Side-chain replacements in a nanobody modelled against an MmcQ/YjbR family protein

The starting design was a nanobody (VHH), modelled with its three CDR loops against an MmcQ/YjbR family DNA-binding protein from Actinomycetes. The target sequence may represent a single domain of that protein.

Target: MATEDDARTLALALPETSERPMYGTPAFYVVKKWFARMHEMPGVMVLPLAAEEHKHELVAADPGVFFTTPHYDGYAAVLVRLAEIGHEELGELLAEAWRLRAPRRLQR

Starting nanobody: QVQLVETGGGLVQPGGSLKLSCAASGSIVSRYNMGWYRQAPGKQRELVATMFASGITKSEDSVKGRFTISRDNAKNTVYLQMNSLKPEDTAVYYCNAALPVDPDNQYWGQGTQVTVSS

Residues are numbered sequentially along each chain, without an antibody numbering scheme. All structures and outcomes here came from computational prediction, and none was confirmed by experiment.

At the start, the target's loop residue Tyr23 lay among the binder's Asn33, Leu47, Thr50, Phe52, Asn96 and Ala98. CDR2 also reached target Gly24, Glu40 and His71, while Ser30 in CDR1 made a backbone hydrogen bond to His71. CDR3 stretched across the target's strand residues Met22, Trp34 and Arg37 and the rings of Tyr72 and Tyr75. This design was the first lead, and each trial was built on and compared with the current lead.

Trial 1. Asn96Lys replaced a CDR3 residue that hydrogen-bonded to target Tyr23 and packed against it. Predicted binding was weaker, and the lead stayed as it was. Lys96 made no lasting contact, and the binder's Asn33, Thr50 and Ala98 lost interactions with Tyr23, although its Leu99 gained a backbone hydrogen bond there. A long, charged side chain probably fitted poorly in the space around that ring.

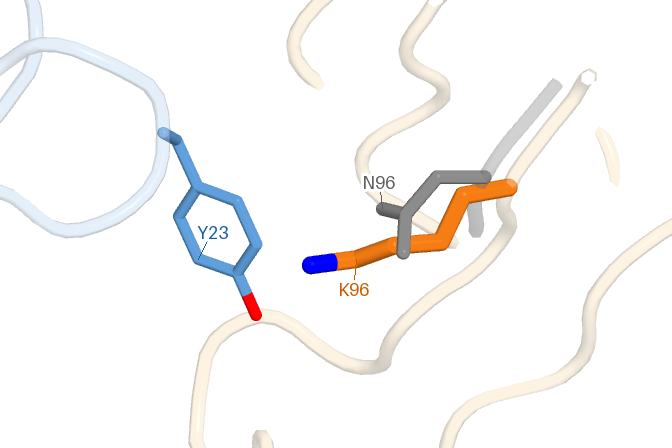
Asn96Lys beside target Tyr23, with the old side chain in gray, the new one in orange and the target in blue. Each close-up shows one of several predicted models, with close polar atoms joined by dashes; the description keeps to bonds found in a majority of the models.

Trial 2. Phe52Tyr added a hydroxyl to a CDR2 ring that rested on target Tyr23 and Glu40. The variant ranked lower and was dropped. Tyr52 kept that packing and hydrogen-bonded to the Tyr23 backbone, but the binder lost the bonds from Ser30 to target His71 and from Asp104 to target Trp34, along with Asn96's packing on Tyr23. In this background, the new bond apparently came at the expense of the fit elsewhere.

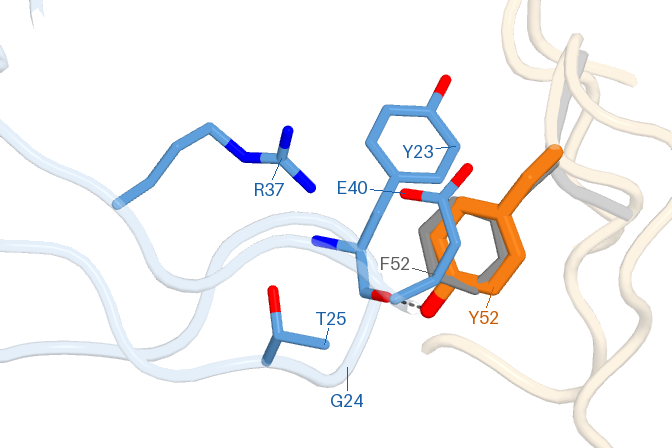
Phe52Tyr with target Tyr23, Gly24, Thr25, Arg37 and Glu40.

Trial 3. Asn96Ser shortened the CDR3 side chain that bonded to and lay against target Tyr23. Predicted affinity was higher, and this became the current lead. Ser96 kept the hydrogen bond without the packing. The binder's Thr50 and Gln106 gained hydrogen bonds to the Tyr23 backbone and to the same residue, respectively, while Asn33 lost its own. Set beside the lysine result, this suggested that a small polar residue left room for its neighbours to close around the ring.

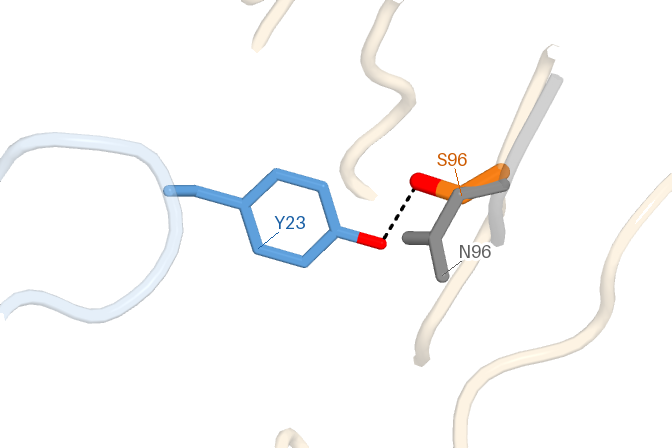
Asn96Ser next to target Tyr23.

Trial 4. Ser54Phe put an aromatic ring in place of a CDR2 serine that hydrogen-bonded to target Glu40. It ranked far lower and was discarded. The complex could not be modelled with confidence, so no new contacts could be read. Phenylalanine cannot donate a side-chain hydrogen bond to a carboxylate, and its bulk may also have crowded the site.

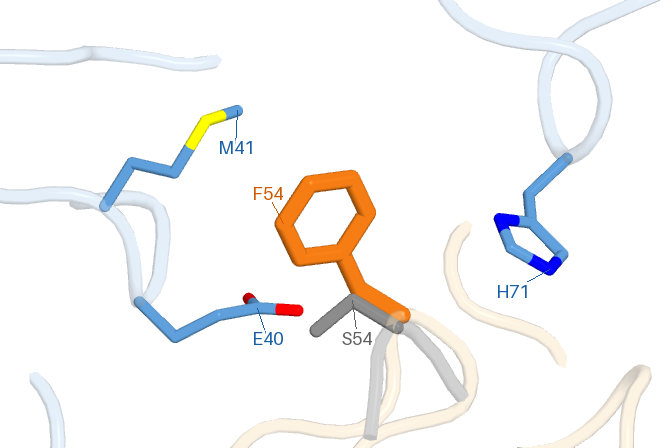
Ser54Phe near target Glu40, Met41 and His71.

Trial 5. Pro103Ile changed a CDR3 residue that sat on target Met22 and Trp34. Predicted binding was improved, and the replacement was carried forward. Ile103 retained both partners and reached target Arg37, while the binder's Phe52 picked up target Thr25 and its Gln106 picked up Met22. The branched hydrocarbon probably covered this largely nonpolar patch more fully, and removing proline may have let the loop settle.

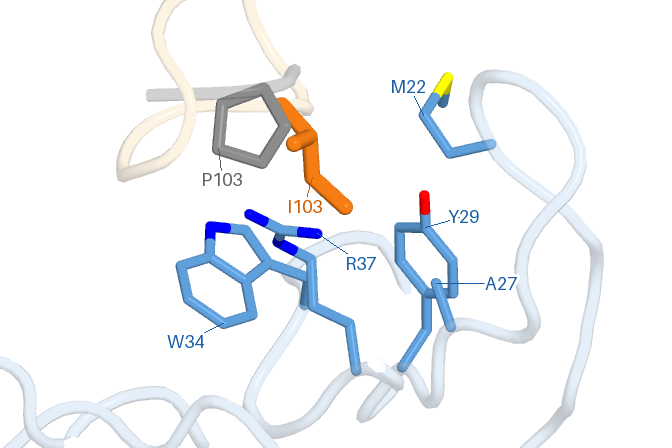
Pro103Ile among target Met22, Ala27, Tyr29, Trp34 and Arg37.

Trial 6. Lys58Trp replaced the CDR2 lysine that hydrogen-bonded to the backbone of target Gly24. Predicted binding was essentially unchanged, so the lead kept lysine. Trp58 lay against Gly24, and the binder's Asp104 gained packing on target Tyr29. The new packing seemed roughly to offset the lost hydrogen bond.

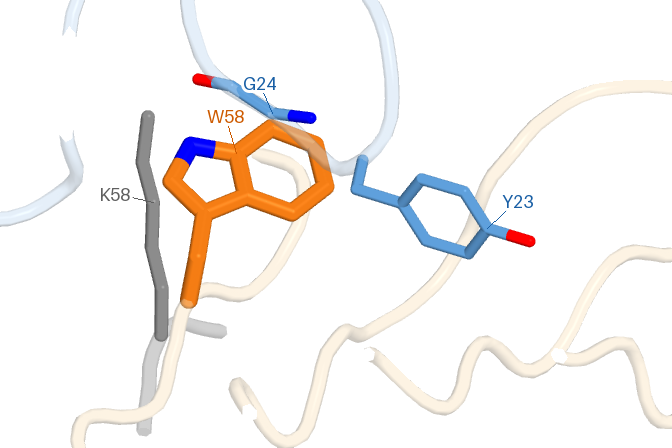
Lys58Trp beside target Tyr23 and Gly24.

Trial 7. Asn33Tyr and Phe52Tyr were made together. In the current lead, Asn33 in CDR1 touched target Tyr23, and Phe52 in CDR2 lay against target Thr25 and Glu40. The pair ranked higher, and both were kept. Tyr33 packed against target Tyr23, Arg37 and Glu40 and hydrogen-bonded to the two charged residues. Tyr52 bonded to the Tyr23 backbone and stayed on Glu40. The binder's Ile103 also reached Tyr23, while Ala98 lost its backbone bond there. Tyrosine's combination of ring and hydroxyl plausibly suited this mixed aromatic and charged surface. Phe52Tyr alone had ranked lower in an earlier background, but Asn33Tyr was never tested alone, so the credit could not be divided.

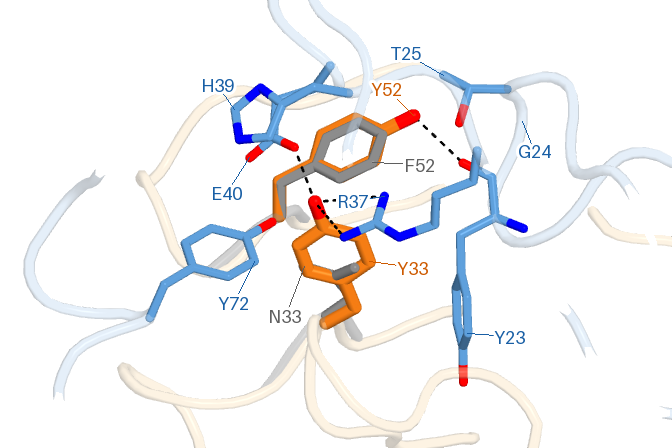
Asn33Tyr and Phe52Tyr around target Tyr23, Thr25, Arg37 and Glu40.

Trial 8. Asp104Tyr replaced a CDR3 aspartate that packed on target Tyr29 and Trp34 and hydrogen-bonded to Tyr29 and the Trp34 backbone. Predicted affinity was lower, and aspartate stayed. Tyr104 only grazed target Met22, Tyr29, Lys32 and Trp34. The compact carboxylate probably met those hydrogen-bonding groups at a distance that the larger ring could not reproduce.

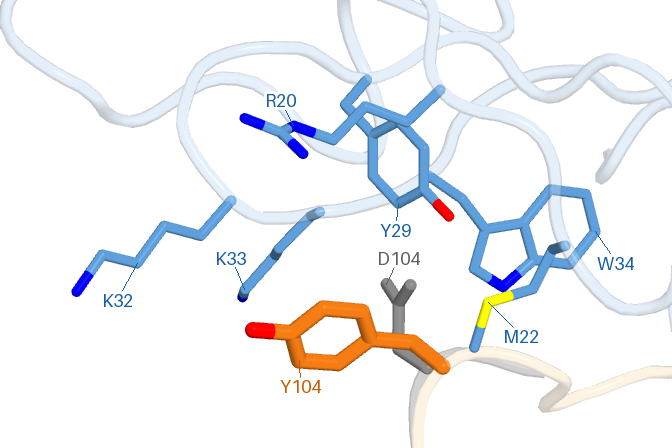
Asp104Tyr near target Met22, Tyr29, Lys32 and Trp34.

Trial 9. Tyr33Lys was combined with Ala53Tyr. Tyr33 in CDR1 had bridged target Tyr23, Arg37 and Glu40, and Ala53 in CDR2 had rested on target His71. Predicted binding was much weaker, and neither was retained. No reliable pose emerged. Lysine removed the bridging ring and would have brought a positive charge near Arg37, while tyrosine may have been too large beside His71. Either could have been responsible.

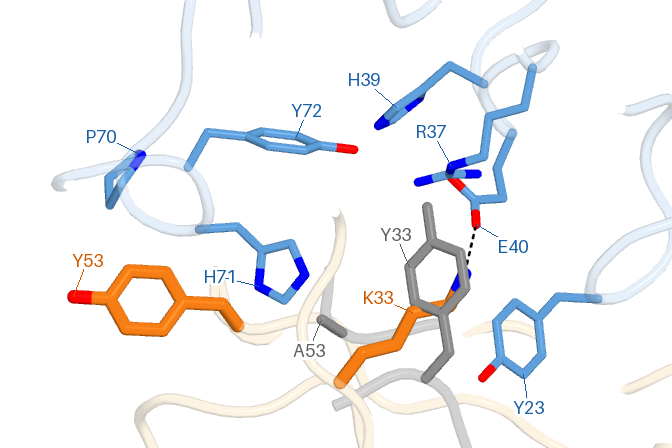
Tyr33Lys and Ala53Tyr with target Tyr23, Arg37, Glu40 and His71.

Trial 10. Val101Ile lengthened a CDR3 side chain that packed against target Tyr72 and Tyr75. The variant ranked about level with the current lead, which kept valine. Ile101 held on to Tyr75 and exchanged Tyr72 for target Trp34 and Ala77. This nonpolar patch appeared to accept either branched residue.

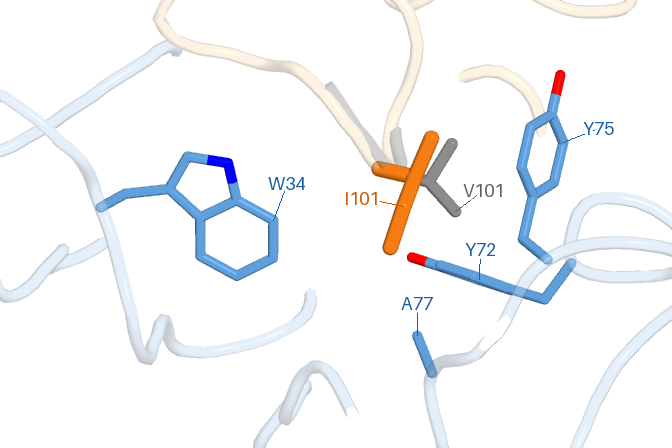
Val101Ile among target Trp34, Tyr72, Tyr75 and Ala77.

Trial 11. Ile28Asp introduced a negative charge at a CDR1 position that had no persistent contact with the target. Predicted binding was stronger, and the variant took over as the current lead. Asp28 made no lasting contact either, so the contacts did not explain the gain. An effect on loop shape or longer-range electrostatics was possible.

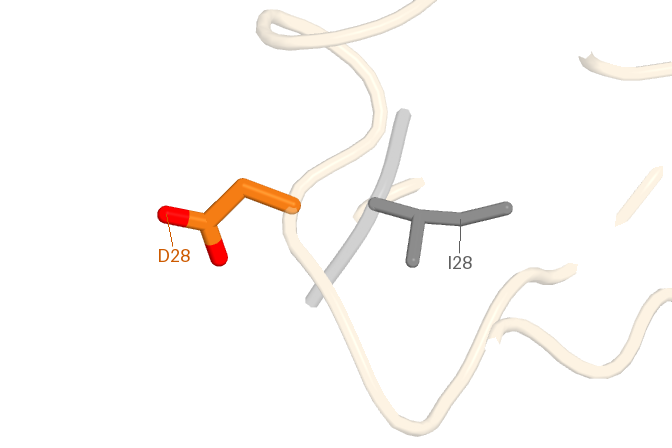
Ile28Asp, with no target residue close enough to be drawn.

Trial 12. Tyr33Pro and Leu99Phe changed the CDR1 tyrosine spanning target Tyr23, Arg37 and Glu40 and a CDR3 leucine that just brushed target Tyr75. The design ranked far lower and was set aside. Its placement on the target was too uncertain to interpret. As in trial 9, the ring and hydroxyl at binder position 33 were gone, a plausible shared cause, but each time a second replacement prevented firm attribution.

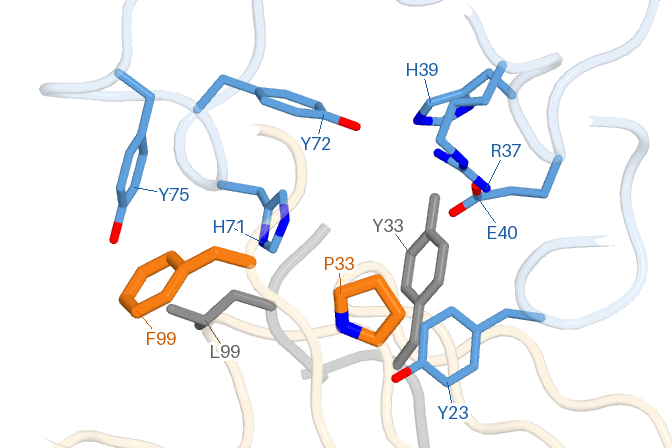
Tyr33Pro and Leu99Phe with target Tyr23, Arg37, Glu40 and Tyr75.

Trial 13. Ile56Leu was paired with Pro100Arg. Ile56 in CDR2 lay against target Glu40, while Pro100 in CDR3 packed on target Tyr72 and made a backbone hydrogen bond to target Arg37. Predicted binding was greatly reduced, and the lead was kept. Leu56 scarcely reached Glu40. Arg100 preserved proline's contacts and added packing on target His71 and a bond to its backbone. However, the binder's Ser30, Ser54 and Asp104 lost hydrogen bonds to target His71, Glu40 and Tyr29, respectively. One or both replacements seemed to have loosened the wider interface.

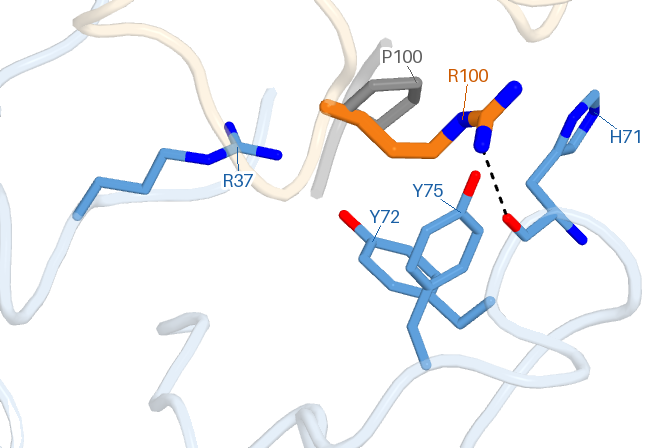
Pro100Arg beside target Arg37, His71, Tyr72 and Tyr75.

Trial 14. Gly35Asp and Pro100Leu replaced a CDR1 glycine in faint contact with target Tyr23 and the CDR3 proline that met target Arg37 and Tyr72. Predicted affinity was much lower, and both were rejected. The binder shifted on the target. Asp35 bonded to and packed on Tyr23, and Leu100 lay against target Met22, Tyr23 and Arg37, with a backbone bond to His71. Binder Arg31 gained bonds to target Pro70, His71 and Asp73, but Ser30 lost its bond to His71 and Tyr33 lost its packing on Arg37 and Glu40. Crowding near Tyr23, the loss of proline's rigidity, or both may have driven the shift.

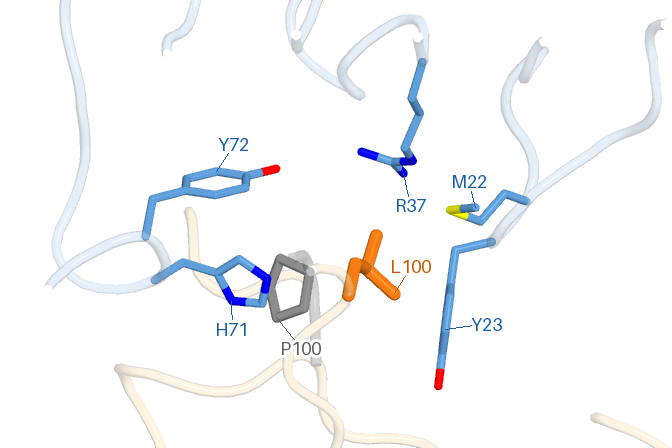
Pro100Leu with target Met22, Tyr23, Arg37, His71 and Tyr72.

Trial 15. Tyr52Asp removed the CDR2 ring that rested on target Glu40 and bonded to the backbone of target Tyr23. This variant ranked far below the current lead and was not kept. Asp52 touched target His71 instead. Binder Arg31 bonded to the backbone at target Pro70, His71 and Asp73, while binder Ser30, Tyr33 and Ser54 lost contacts with His71, Arg37 and Glu40, respectively. Phenylalanine and tyrosine had both packed on Glu40, whereas aspartate lacked their flat surface and was probably repelled by its charge.

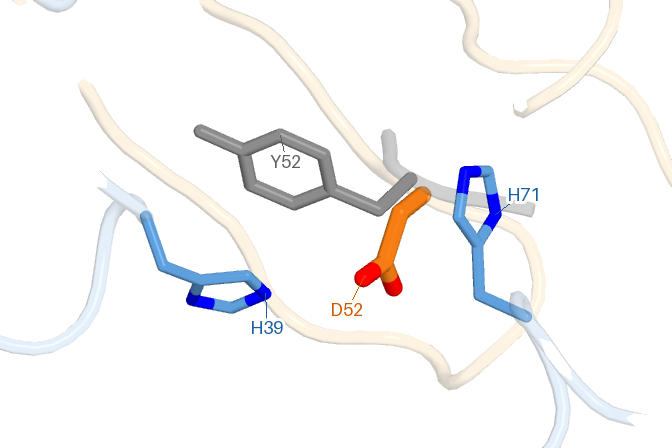
Tyr52Asp near target His39 and His71, with the old binder laid onto the new pose.

Trial 16. Ser54Asp and Pro100Tyr replaced the CDR2 serine bonded to target Glu40 and the CDR3 proline contacting target Arg37 and Tyr72. Predicted binding was far weaker, leaving the lead in place. Asp54 gave up the Glu40 bond and only skimmed target His71. Tyr100 kept proline's contacts and added His71, and binder Ala98 regained a backbone bond to target Tyr23. Meanwhile, binder Ser30 lost its bond to His71 and Asp104 came away from target Tyr29. Like phenylalanine earlier, aspartate at position 54 offered Glu40 no donor, and it may also have repelled it. The share due to Tyr100 remained unknown.

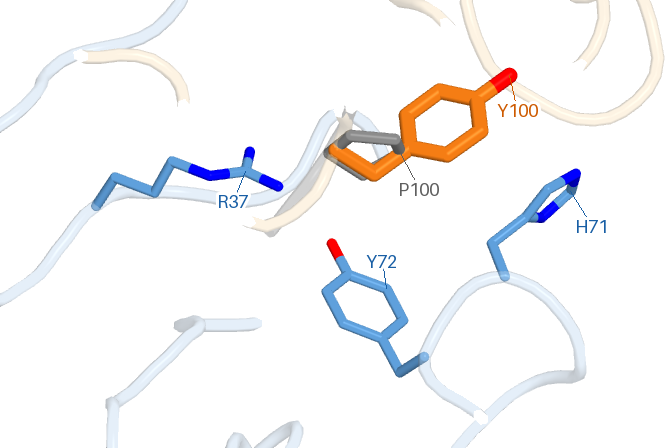
Pro100Tyr beside target Arg37, His71 and Tyr72.

Trial 17. Ala98Gln enlarged a CDR3 residue that sat against target Tyr23. Predicted affinity was markedly lower, and alanine was retained. Gln98 still touched Tyr23, but the binder's Gln106 no longer packed there, and its Asp104 lost both bonding and packing with target Tyr29. The longer side chain probably displaced the neighbouring stretch of CDR3.

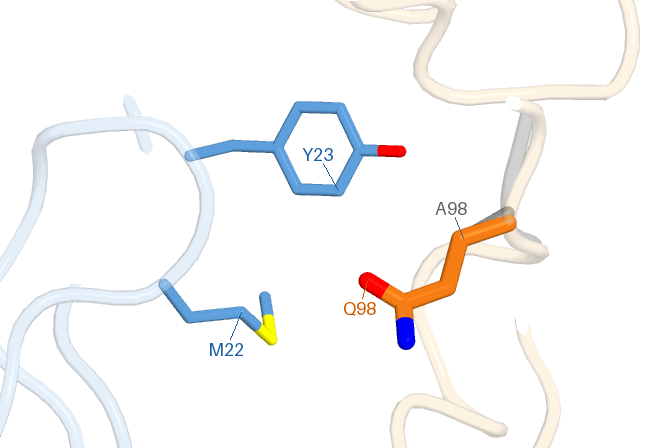
Ala98Gln next to target Met22 and Tyr23.

The best design overall was the lead from trial 11, carrying Ile28Asp, Asn33Tyr, Phe52Tyr, Asn96Ser and Pro103Ile. It ranked far higher than the starting nanobody, and its interface was predicted with confidence.

Final nanobody: QVQLVETGGGLVQPGGSLKLSCAASGSDVSRYYMGWYRQAPGKQRELVATMYASGITKSEDSVKGRFTISRDNAKNTVYLQMNSLKPEDTAVYYCSAALPVDIDNQYWGQGTQVTVSS

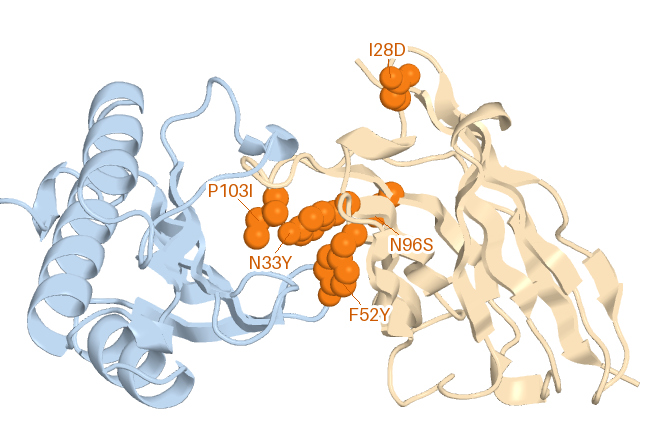
The whole final complex, with the target in pale blue, the binder in pale orange and the side chains that differ from the start as orange spheres.

For this target, the predictions favored enclosing its Tyr23 without crowding it, using small polar Ser96 and compact Ala98 alongside the binder's Leu47, Thr50 and Gln106. Around target Arg37 and Glu40, they favored tyrosines at binder positions 33 and 52, as a pair, and a small hydrogen-bond donor at 54. In CDR3, they favored branched, nonpolar Ile103 over target Met22 and Trp34, and Asp104 bonded to target Tyr29. Binder position 101 accepted valine or isoleucine, position 58 accepted lysine or tryptophan, and Asp28 was preferred for no evident structural reason.

The predictions disfavored long side chains at binder positions 96 and 98, phenylalanine at 54, tyrosine at 104, and acidic residues facing target Glu40. Every design that gave up the binder's Tyr33 or Pro100 ranked far lower, although each also carried another replacement. New local contacts generally did not pay when the binder lost its existing hydrogen bonds to target His71, Glu40 or Tyr29.